# A helical minibinder against phosphoribosyl-AMP cyclohydrolase

The binder covers a surface of phosphoribosyl-AMP cyclohydrolase made of three parts: an N-terminal segment, an alanine-rich helix and strands carrying aromatic side chains. Two helices of the 91-residue minibinder lie across this patch. Every structure and outcome here is computed, and nothing about binding has been measured.

Target sequence: MAFDPATLRYDDRGLIPAIAQDHASGAVLMLAWMNAAAVAATLASGQVTYWSRSRQAFWVKGETSGHRQRLVEMRLDCDRDCLLLLVEQTGPACHTNRQSCFYTALRDGAEAEILAPLA

Starting binder: SRAYYLLFALRELKKVTGLNEIVSMGFIILDILKNWAKEGKDDKEFYNAYLDLEKAVKKAKKTGKVDLKKFRRTVSKLIKGFSKWAKANGQ

Computed backbone of the complex, before any changes:
Amino acid sequence: MAFDPATLRYDDRGLIPAIAQDHASGAVLMLAWMNAAAVAATLASGQVTYWSRSRQAFWVKGETSGHRQRLVEMRLDCDRDCLLLLVEQTGPACHTNRQSCFYTALRDGAEAEILAPLA
Amino acid sequence: SRAYYLLFALRELKKVTGLNEIVSMGFIILDILKNWAKEGKDDKEFYNAYLDLEKAVKKAKKTGKVDLKKFRRTVSKLIKGFSKWAKANGQ
Repeated sequence: MAFDPATLRYDDRGLIPAIAQDHASGAVLMLAWMNAAAVAATLASGQVTYWSRSRQAFWVKGETSGHRQRLVEMRLDCDRDCLLLLVEQTGPACHTNRQSCFYTALRDGAEAEILAPLA
Repeated sequence: SRAYYLLFALRELKKVTGLNEIVSMGFIILDILKNWAKEGKDDKEFYNAYLDLEKAVKKAKKTGKVDLKKFRRTVSKLIKGFSKWAKANGQ
């Protein structure tokens, strides 16, 4: 039985959050947004495609930089309103040249950078 | 199947009205279809519909304008042609 992207619970703007996680290391890489078309395109190609709210456009992750996310597995959460994308990440996932966009920790009442840009 | 999700994306493309959406998703769909179009080159209905979508998306990017009625007919032809081809070829 084929999964139907229309059965996901999109928000009022037709969007669902998607968390990308490195399939090998388990590192949480980033969160971005998809609409139903982006979900379908990702499943059709195996290349993660997001929706940019600011550009009002679809984008294939890493198409320009080469830092692509190949989909290993797409998971939905218990309420069907969030996606977990297990990916094979080529290079840094963050535009800051860091492994993850979650590179600042809140520790001991302060901000601490815990991931340096990759060489 | 990948064909099922490509058809879903094509149906979503028919619903969009924004230029950036049309151009970005149009090129994404064309890239996904590229190898299937090569395999189905001898199927005139499918292959010509693929070429028509390519022309429409490139024109939309170049001119900054799109005739939505004509674009939707173009997408509908591709849905029909690809769906028939994919079914006939076990996709």

Binder helix 1 mainly faces the target's N-terminal segment and alanine-rich helix, while helix 2 bridges that helix and the strands. Each trial edits the best design so far, called the reference, and is compared with it. Edits carry forward only when the variant ranks better.

## The margins of the interface

Trial 1 makes the edit D31N in helix 2, where the aspartate has no lasting contact with the target. The variant ranks better and becomes the reference. The asparagine finds no regular partner either, so although a negative charge is gone, the contacts do not explain the gain.

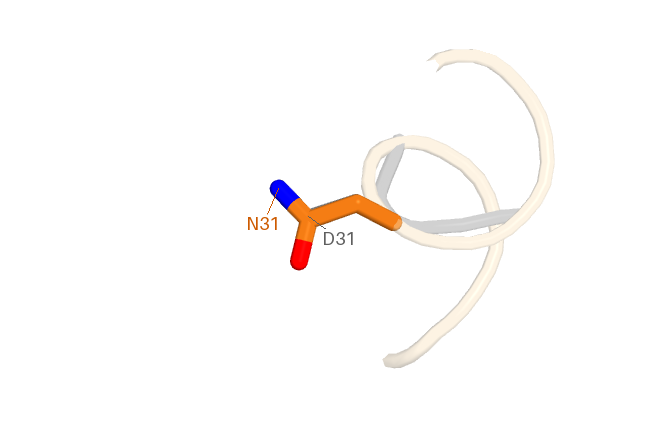
D31N, with the old side chain gray and the new one orange; target residues, blue in close-ups, are too distant to appear here. These views use one predicted model apiece and draw its polar contacts as dashes; only those that persist from model to model count as bonds in the text.

Trial 2 tests E12Q in helix 1, where the glutamate rests against target A37. The ranking is essentially unchanged, and the reference stands. Glutamine keeps that contact, suggesting that it does not depend on charge.

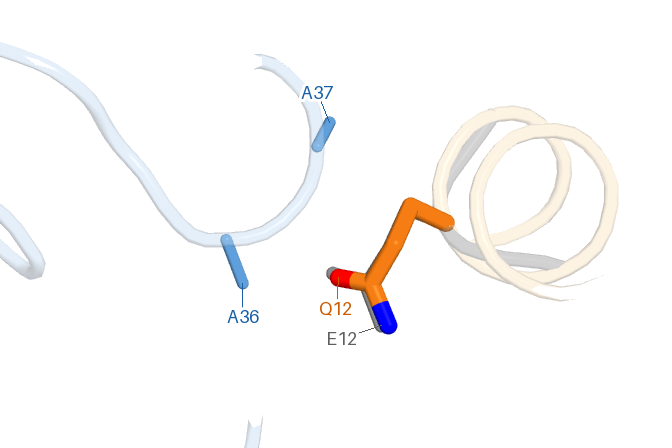
E12Q beside target A36 and A37.

## Target A44 and the aromatic strands

Trial 3 combines L6W and E21M. Binder L6 only grazes target A44, while binder E21 lies against target W51 and F58. The predicted effect is strongly negative. The binder can no longer be placed reliably, so there are no new contacts to interpret and neither edit can be singled out.

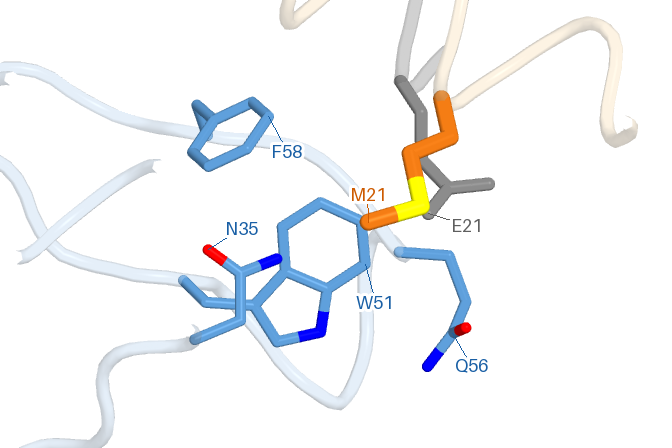
E21M with target N35, W51, Q56 and F58.

Trial 4 pairs R2K with L6N. Binder R2 rests on target A44 and hydrogen-bonds to its backbone, and binder L6 brushes the same alanine. This variant ranks far worse. Both new residues only skim A44, the hydrogen bond disappears, and binder Y5 loses target A40. Lysine may lack the reach and bonding geometry of arginine's guanidinium group, though L6N could also contribute.

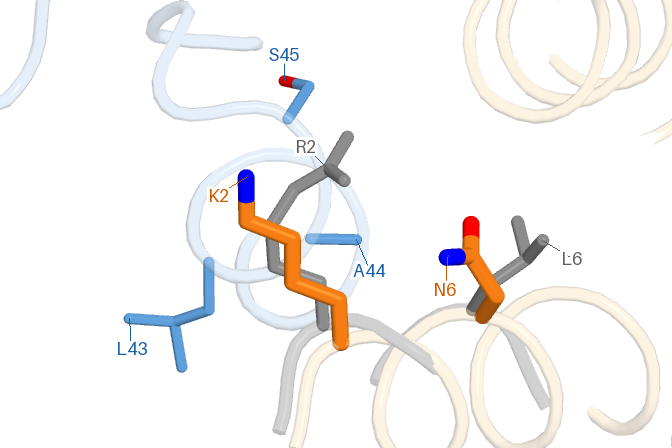
R2K and L6N near target L43, A44 and S45.

Trial 5 introduces F8M and E21D. The binder's F8 ring covers target P5, A6, A36 and A40, and its E21 meets target W51 and F58. The pair is predicted to destabilize the complex. Aspartate keeps F58 and hydrogen-bonds to W51, but methionine makes only glancing contacts. Binder Y5 loses target P5, A40 and its hydrogen bond to the target F3 backbone, while binder Y4, A9 and M25 gain contacts. The losses along helix 1 may outweigh these additions.

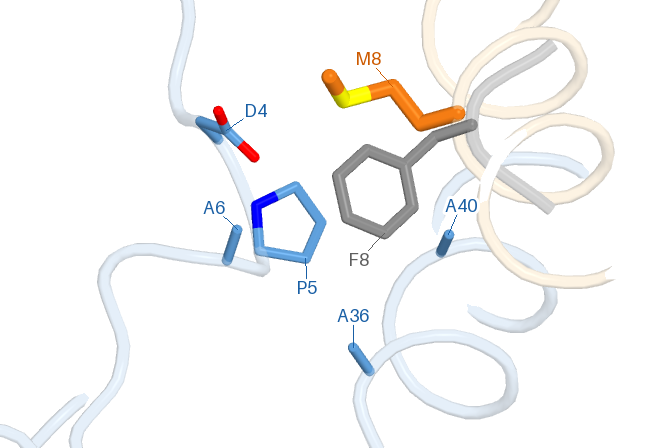
F8M among target D4, P5, A6, A36 and A40.

In trial 6, L6M and E21I replace the leucine at the edge of target A44 and the glutamate against target W51 and F58. The result ranks far worse. Methionine remains marginal, and isoleucine holds only W51. Binder S24 stops packing against target F58, and binder R2 and N20 lose their hydrogen bonds to the backbones of target A44 and R55. A beta-branched side chain at 21 may shift the binder, although the edits are not separated.

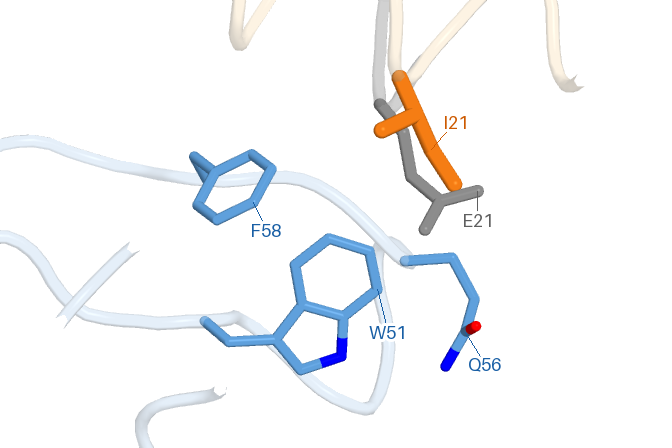
E21I beside target W51, Q56 and F58.

## Between the alanine-rich helix and target F58

Trial 7 makes the single edit I32W, at a residue nestled against target A41, A44 and S45. It is predicted to destabilize the complex greatly. Tryptophan touches the same residues, so lost partners are not the explanation. Its large, rigid ring may fit poorly so close to the target helix.

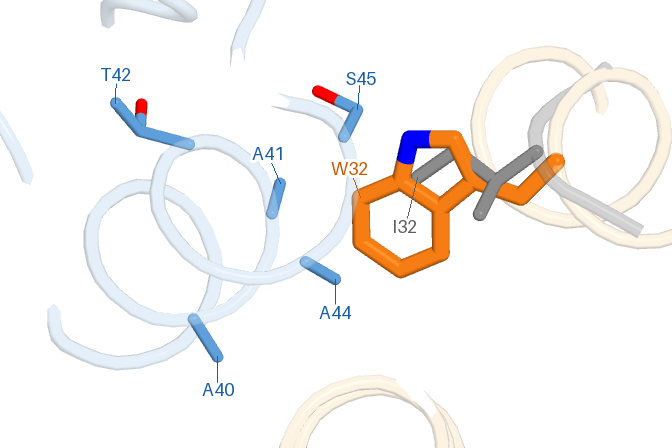
I32W with target A40, A41, T42, A44 and S45.

Trial 8 joins F8N, at the ring covering target P5, A6, A36 and A40, with M25L, at the methionine touching target A37 and F58. The predicted effect is neutral, and neither edit is kept. Leucine preserves methionine's partners, but asparagine hardly reaches the target and binder Y5 loses target A40. Either leucine offsets a loss or the ring matters less than its contacts suggest.

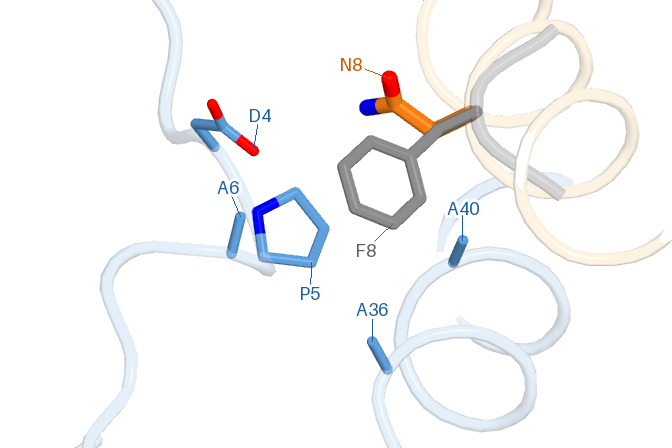
F8N among target D4, P5, A6, A36 and A40.

Trial 9 applies Y4Q and M25Q. Binder Y4 lightly brushes target A2, F3 and D4, while binder M25 spans target A37 and F58. The variant ranks far below the reference. Binder Q4 has no steady partner, Q25 retains only target F58, and binder Y5 loses its hydrogen bond to target F3. One plausible cost is placing an amide at 25 among nonpolar groups that cannot replace its bonds to water, though Y4Q may share responsibility.

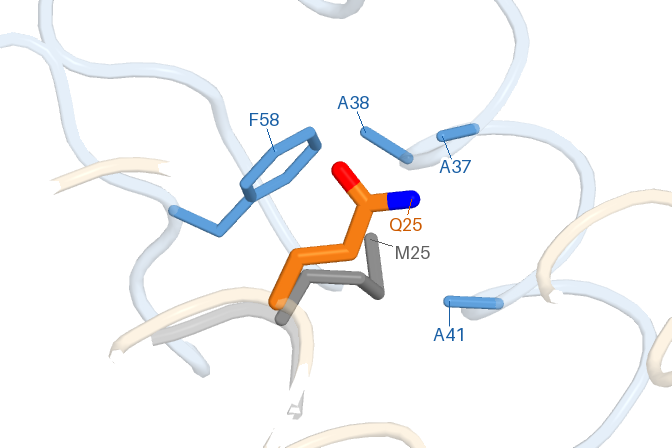
M25Q with target A37, A38, A41 and F58.

Trial 10 combines L6W, at the fringe of target A44, with I28K, at an isoleucine lying on target F58 and V60. The predicted effect is large and negative. No dependable binding arrangement emerges. Burying lysine's charge against nonpolar residues would be costly, but L6W was also present when this happened in trial 3, so either edit could be responsible.

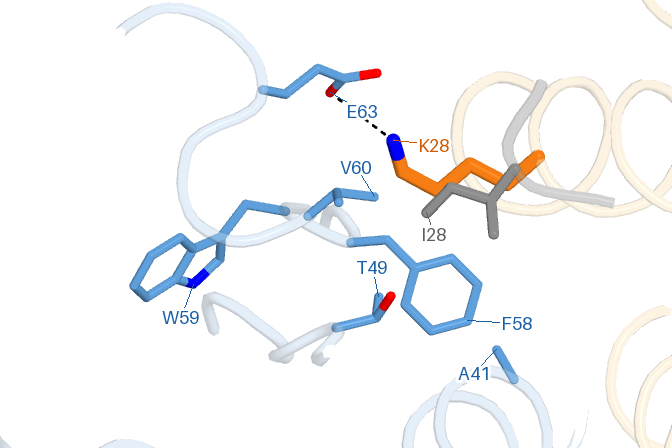
I28K amid target residues including T49, F58, V60 and E63.

Trial 11 tests A9V with M25L. Binder A9 scarcely reaches target A37 and A40, and binder M25 touches target A37 and F58. The edits are predicted to stabilize the complex, and both enter the reference. Valine settles against target A40 and A41, while leucine keeps only F58 and binder I32 gives up target A41. Valine probably fills space that alanine leaves open, though neither edit is tested alone.

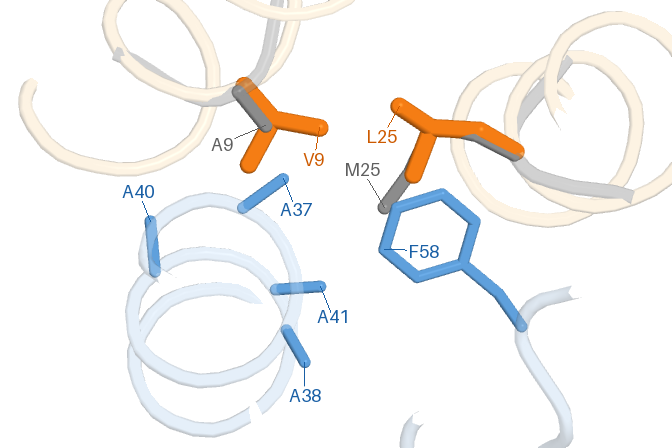
M25L and A9V with target A37, A38, A40, A41 and F58.

## The target's N-terminal segment

Trial 12 makes Y5Q and E12K. Binder Y5 hydrogen-bonds to the target F3 backbone and contacts target F3, P5, A40, L43 and A44, while binder E12 meets target A37. This variant ranks worse. Glutamine keeps the hydrogen bond and most partners but no longer packs against F3, and lysine still touches A37. Lost aromatic packing is a likely cause, although the charge reversal may also matter.

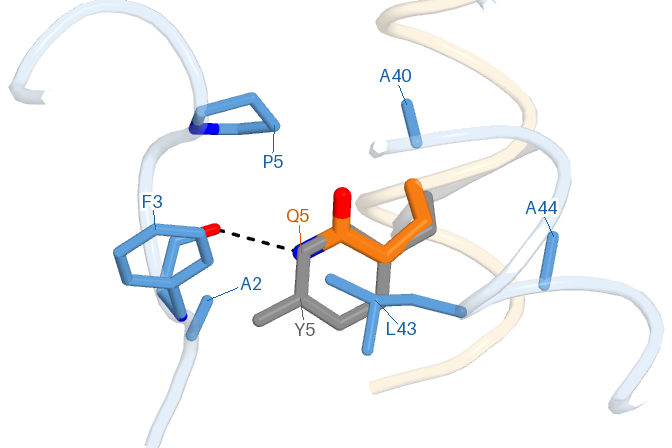
Y5Q with target A2, F3, P5, A40, L43 and A44.

Trial 13 brings Y4R and L6A to a tyrosine now resting on target A2 and a leucine skimming target A44. The ranking holds about level, so the reference stays. Arginine keeps A2 and hydrogen-bonds to the target F3 backbone, while the new alanine remains peripheral. Binder L25 and I32 regain target A37 and A41, respectively. Added contacts evidently need not improve the ranking.

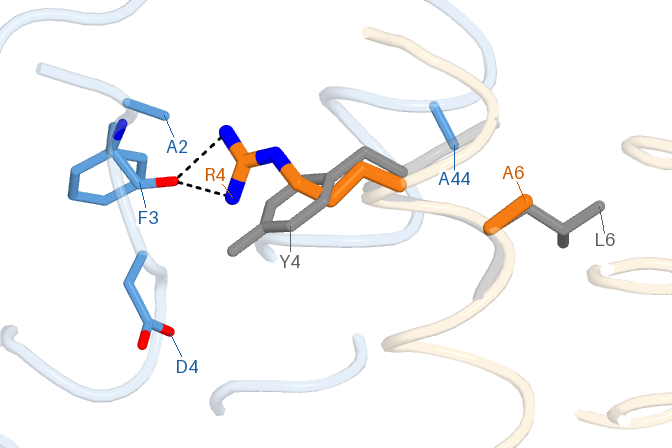
Y4R and L6A near target A2, F3, D4 and A44.

Trial 14 couples R2K, at the arginine bonded to the target A44 backbone, with F8L, at the ring over target P5, A6, A36 and A40. The predicted effect is negative. Lysine touches A44 without the hydrogen bond, leucine holds only P5, and binder I32 loses target A44. Both R2K variants lose that bond and rank lower, which suggests a role for arginine without isolating it.

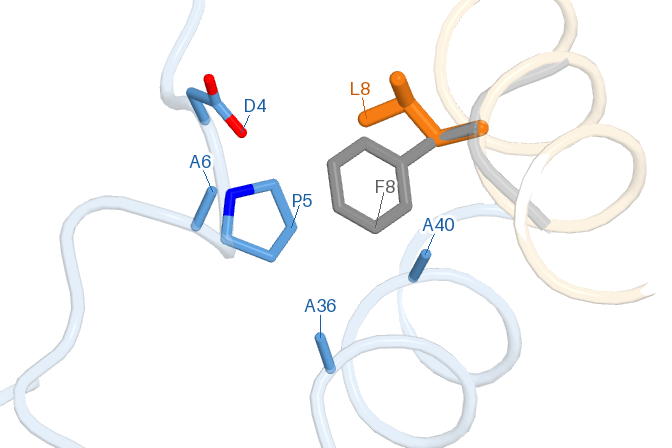
F8L among target D4, P5, A6, A36 and A40.

Trial 15 tests Y5I alone, replacing the tyrosine that hydrogen-bonds to target F3 and bridges the N-terminal segment and alanine-rich helix. It ranks far worse. Isoleucine retains target P5, A40, L43 and A44 but loses both packing and bonding to F3. Binder R2, V9 and I28 also shed packing contacts. With trial 12, this suggests that tyrosine's ring and hydrogen bond both help seat the binder.

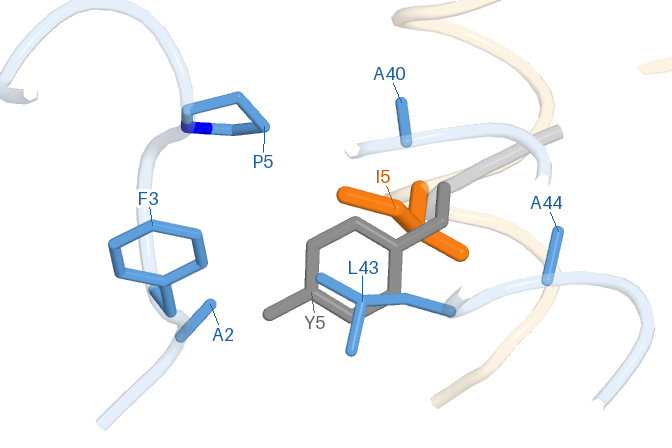
Y5I with target A2, F3, P5, A40, L43 and A44.

## The strand edge and the interface rim

Trial 16 makes E12V and S24M. Binder E12 touches target A37, while binder S24 sits against target F58 and hydrogen-bonds to its backbone. The pair is predicted to destabilize the complex severely. Valine keeps A37, but methionine trades F58 for target A57. Binder N20 loses its bond to target R55, although binder I32 regains target A41. A long side chain without a hydroxyl may push helix 2 off the strand, with E12V's share unknown.

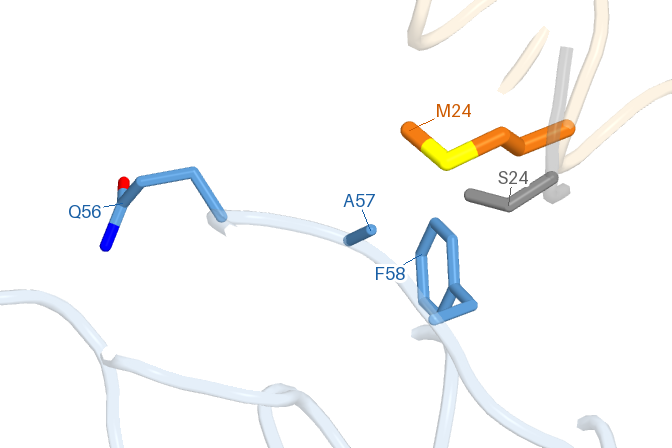
S24M beside target Q56, A57 and F58.

Trial 17 combines L6A with V16M. Binder L6 grazes target A44, and binder V16, in the loop between the helices, has no persistent target contact. The predicted effect is positive, and the reference takes both edits. Methionine reaches target F58, the alanine stays marginal, and binder I32 recovers target A41. Since L6A also appears in the neutral trial 13, methionine's longer reach is the likelier explanation, though it is not isolated.

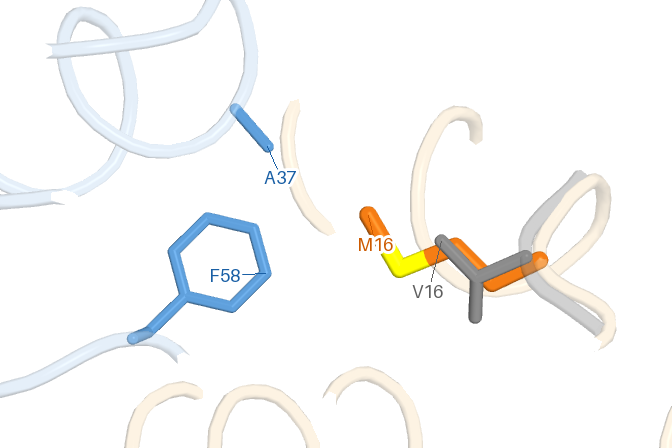
V16M with target A37 and F58.

Trial 18 tests Y4M, where the tyrosine leans on target A2. The variant ranks about the same and is not kept. Methionine maintains the contact, which apparently does not require a ring.

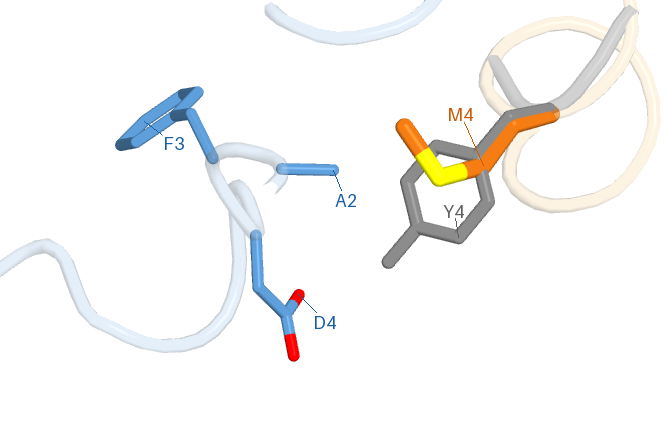
Y4M beside target A2, F3 and D4.

## The whole interface

The best design is the reference from trial 17, carrying L6A, A9V, V16M, M25L and D31N. It ranks far better than the start, and its interface is predicted with confidence.

Final binder: SRAYYALFVLRELKKMTGLNEIVSLGFIILNILKNWAKEGKDDKEFYNAYLDLEKAVKKAKKTGKVDLKKFRRTVSKLIKGFSKWAKANGQ

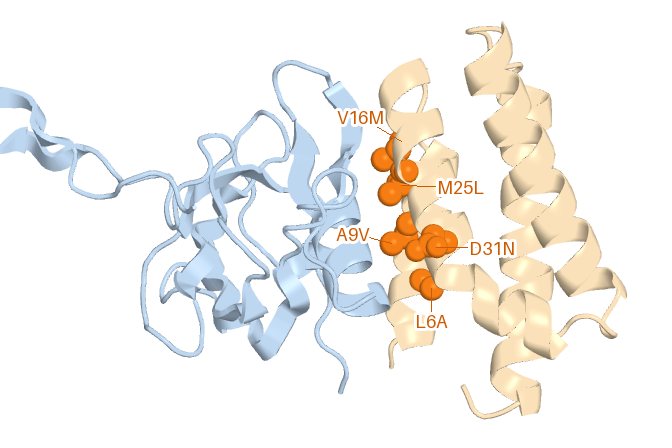
The final complex, with the target pale blue, the binder pale orange and side chains that differ from the start as orange spheres.

The predictions favor a binder that combines closely fitted nonpolar packing with hydrogen bonds to the target's backbone. On binder helix 1, that means tyrosine at 5 for target F3 and its neighbors, arginine at 2 for the backbone of target A44 and S45, and valine at 9 against target A40 and A41. Phenylalanine at 8 covers more surface than its replacements, although one variant without it holds level. Binder position 4 tolerates arginine or methionine, 12 tolerates glutamine, and alanine suffices at 6.

Around target F58, the favored binder has nonpolar M16, L25 and I28 alongside E21, with polar N20 and small S24 bonding to the backbone of target R55 and F58. Asparagine is preferred to aspartate at binder position 31, for reasons the contacts do not show.

The clearest binder changes to avoid are tryptophan in place of I32 and isoleucine in place of Y5. Paired edits also argue, less directly, against replacing R2 or E21, adding bulk at 6 or 24, and putting polar or charged side chains at 25 or 28.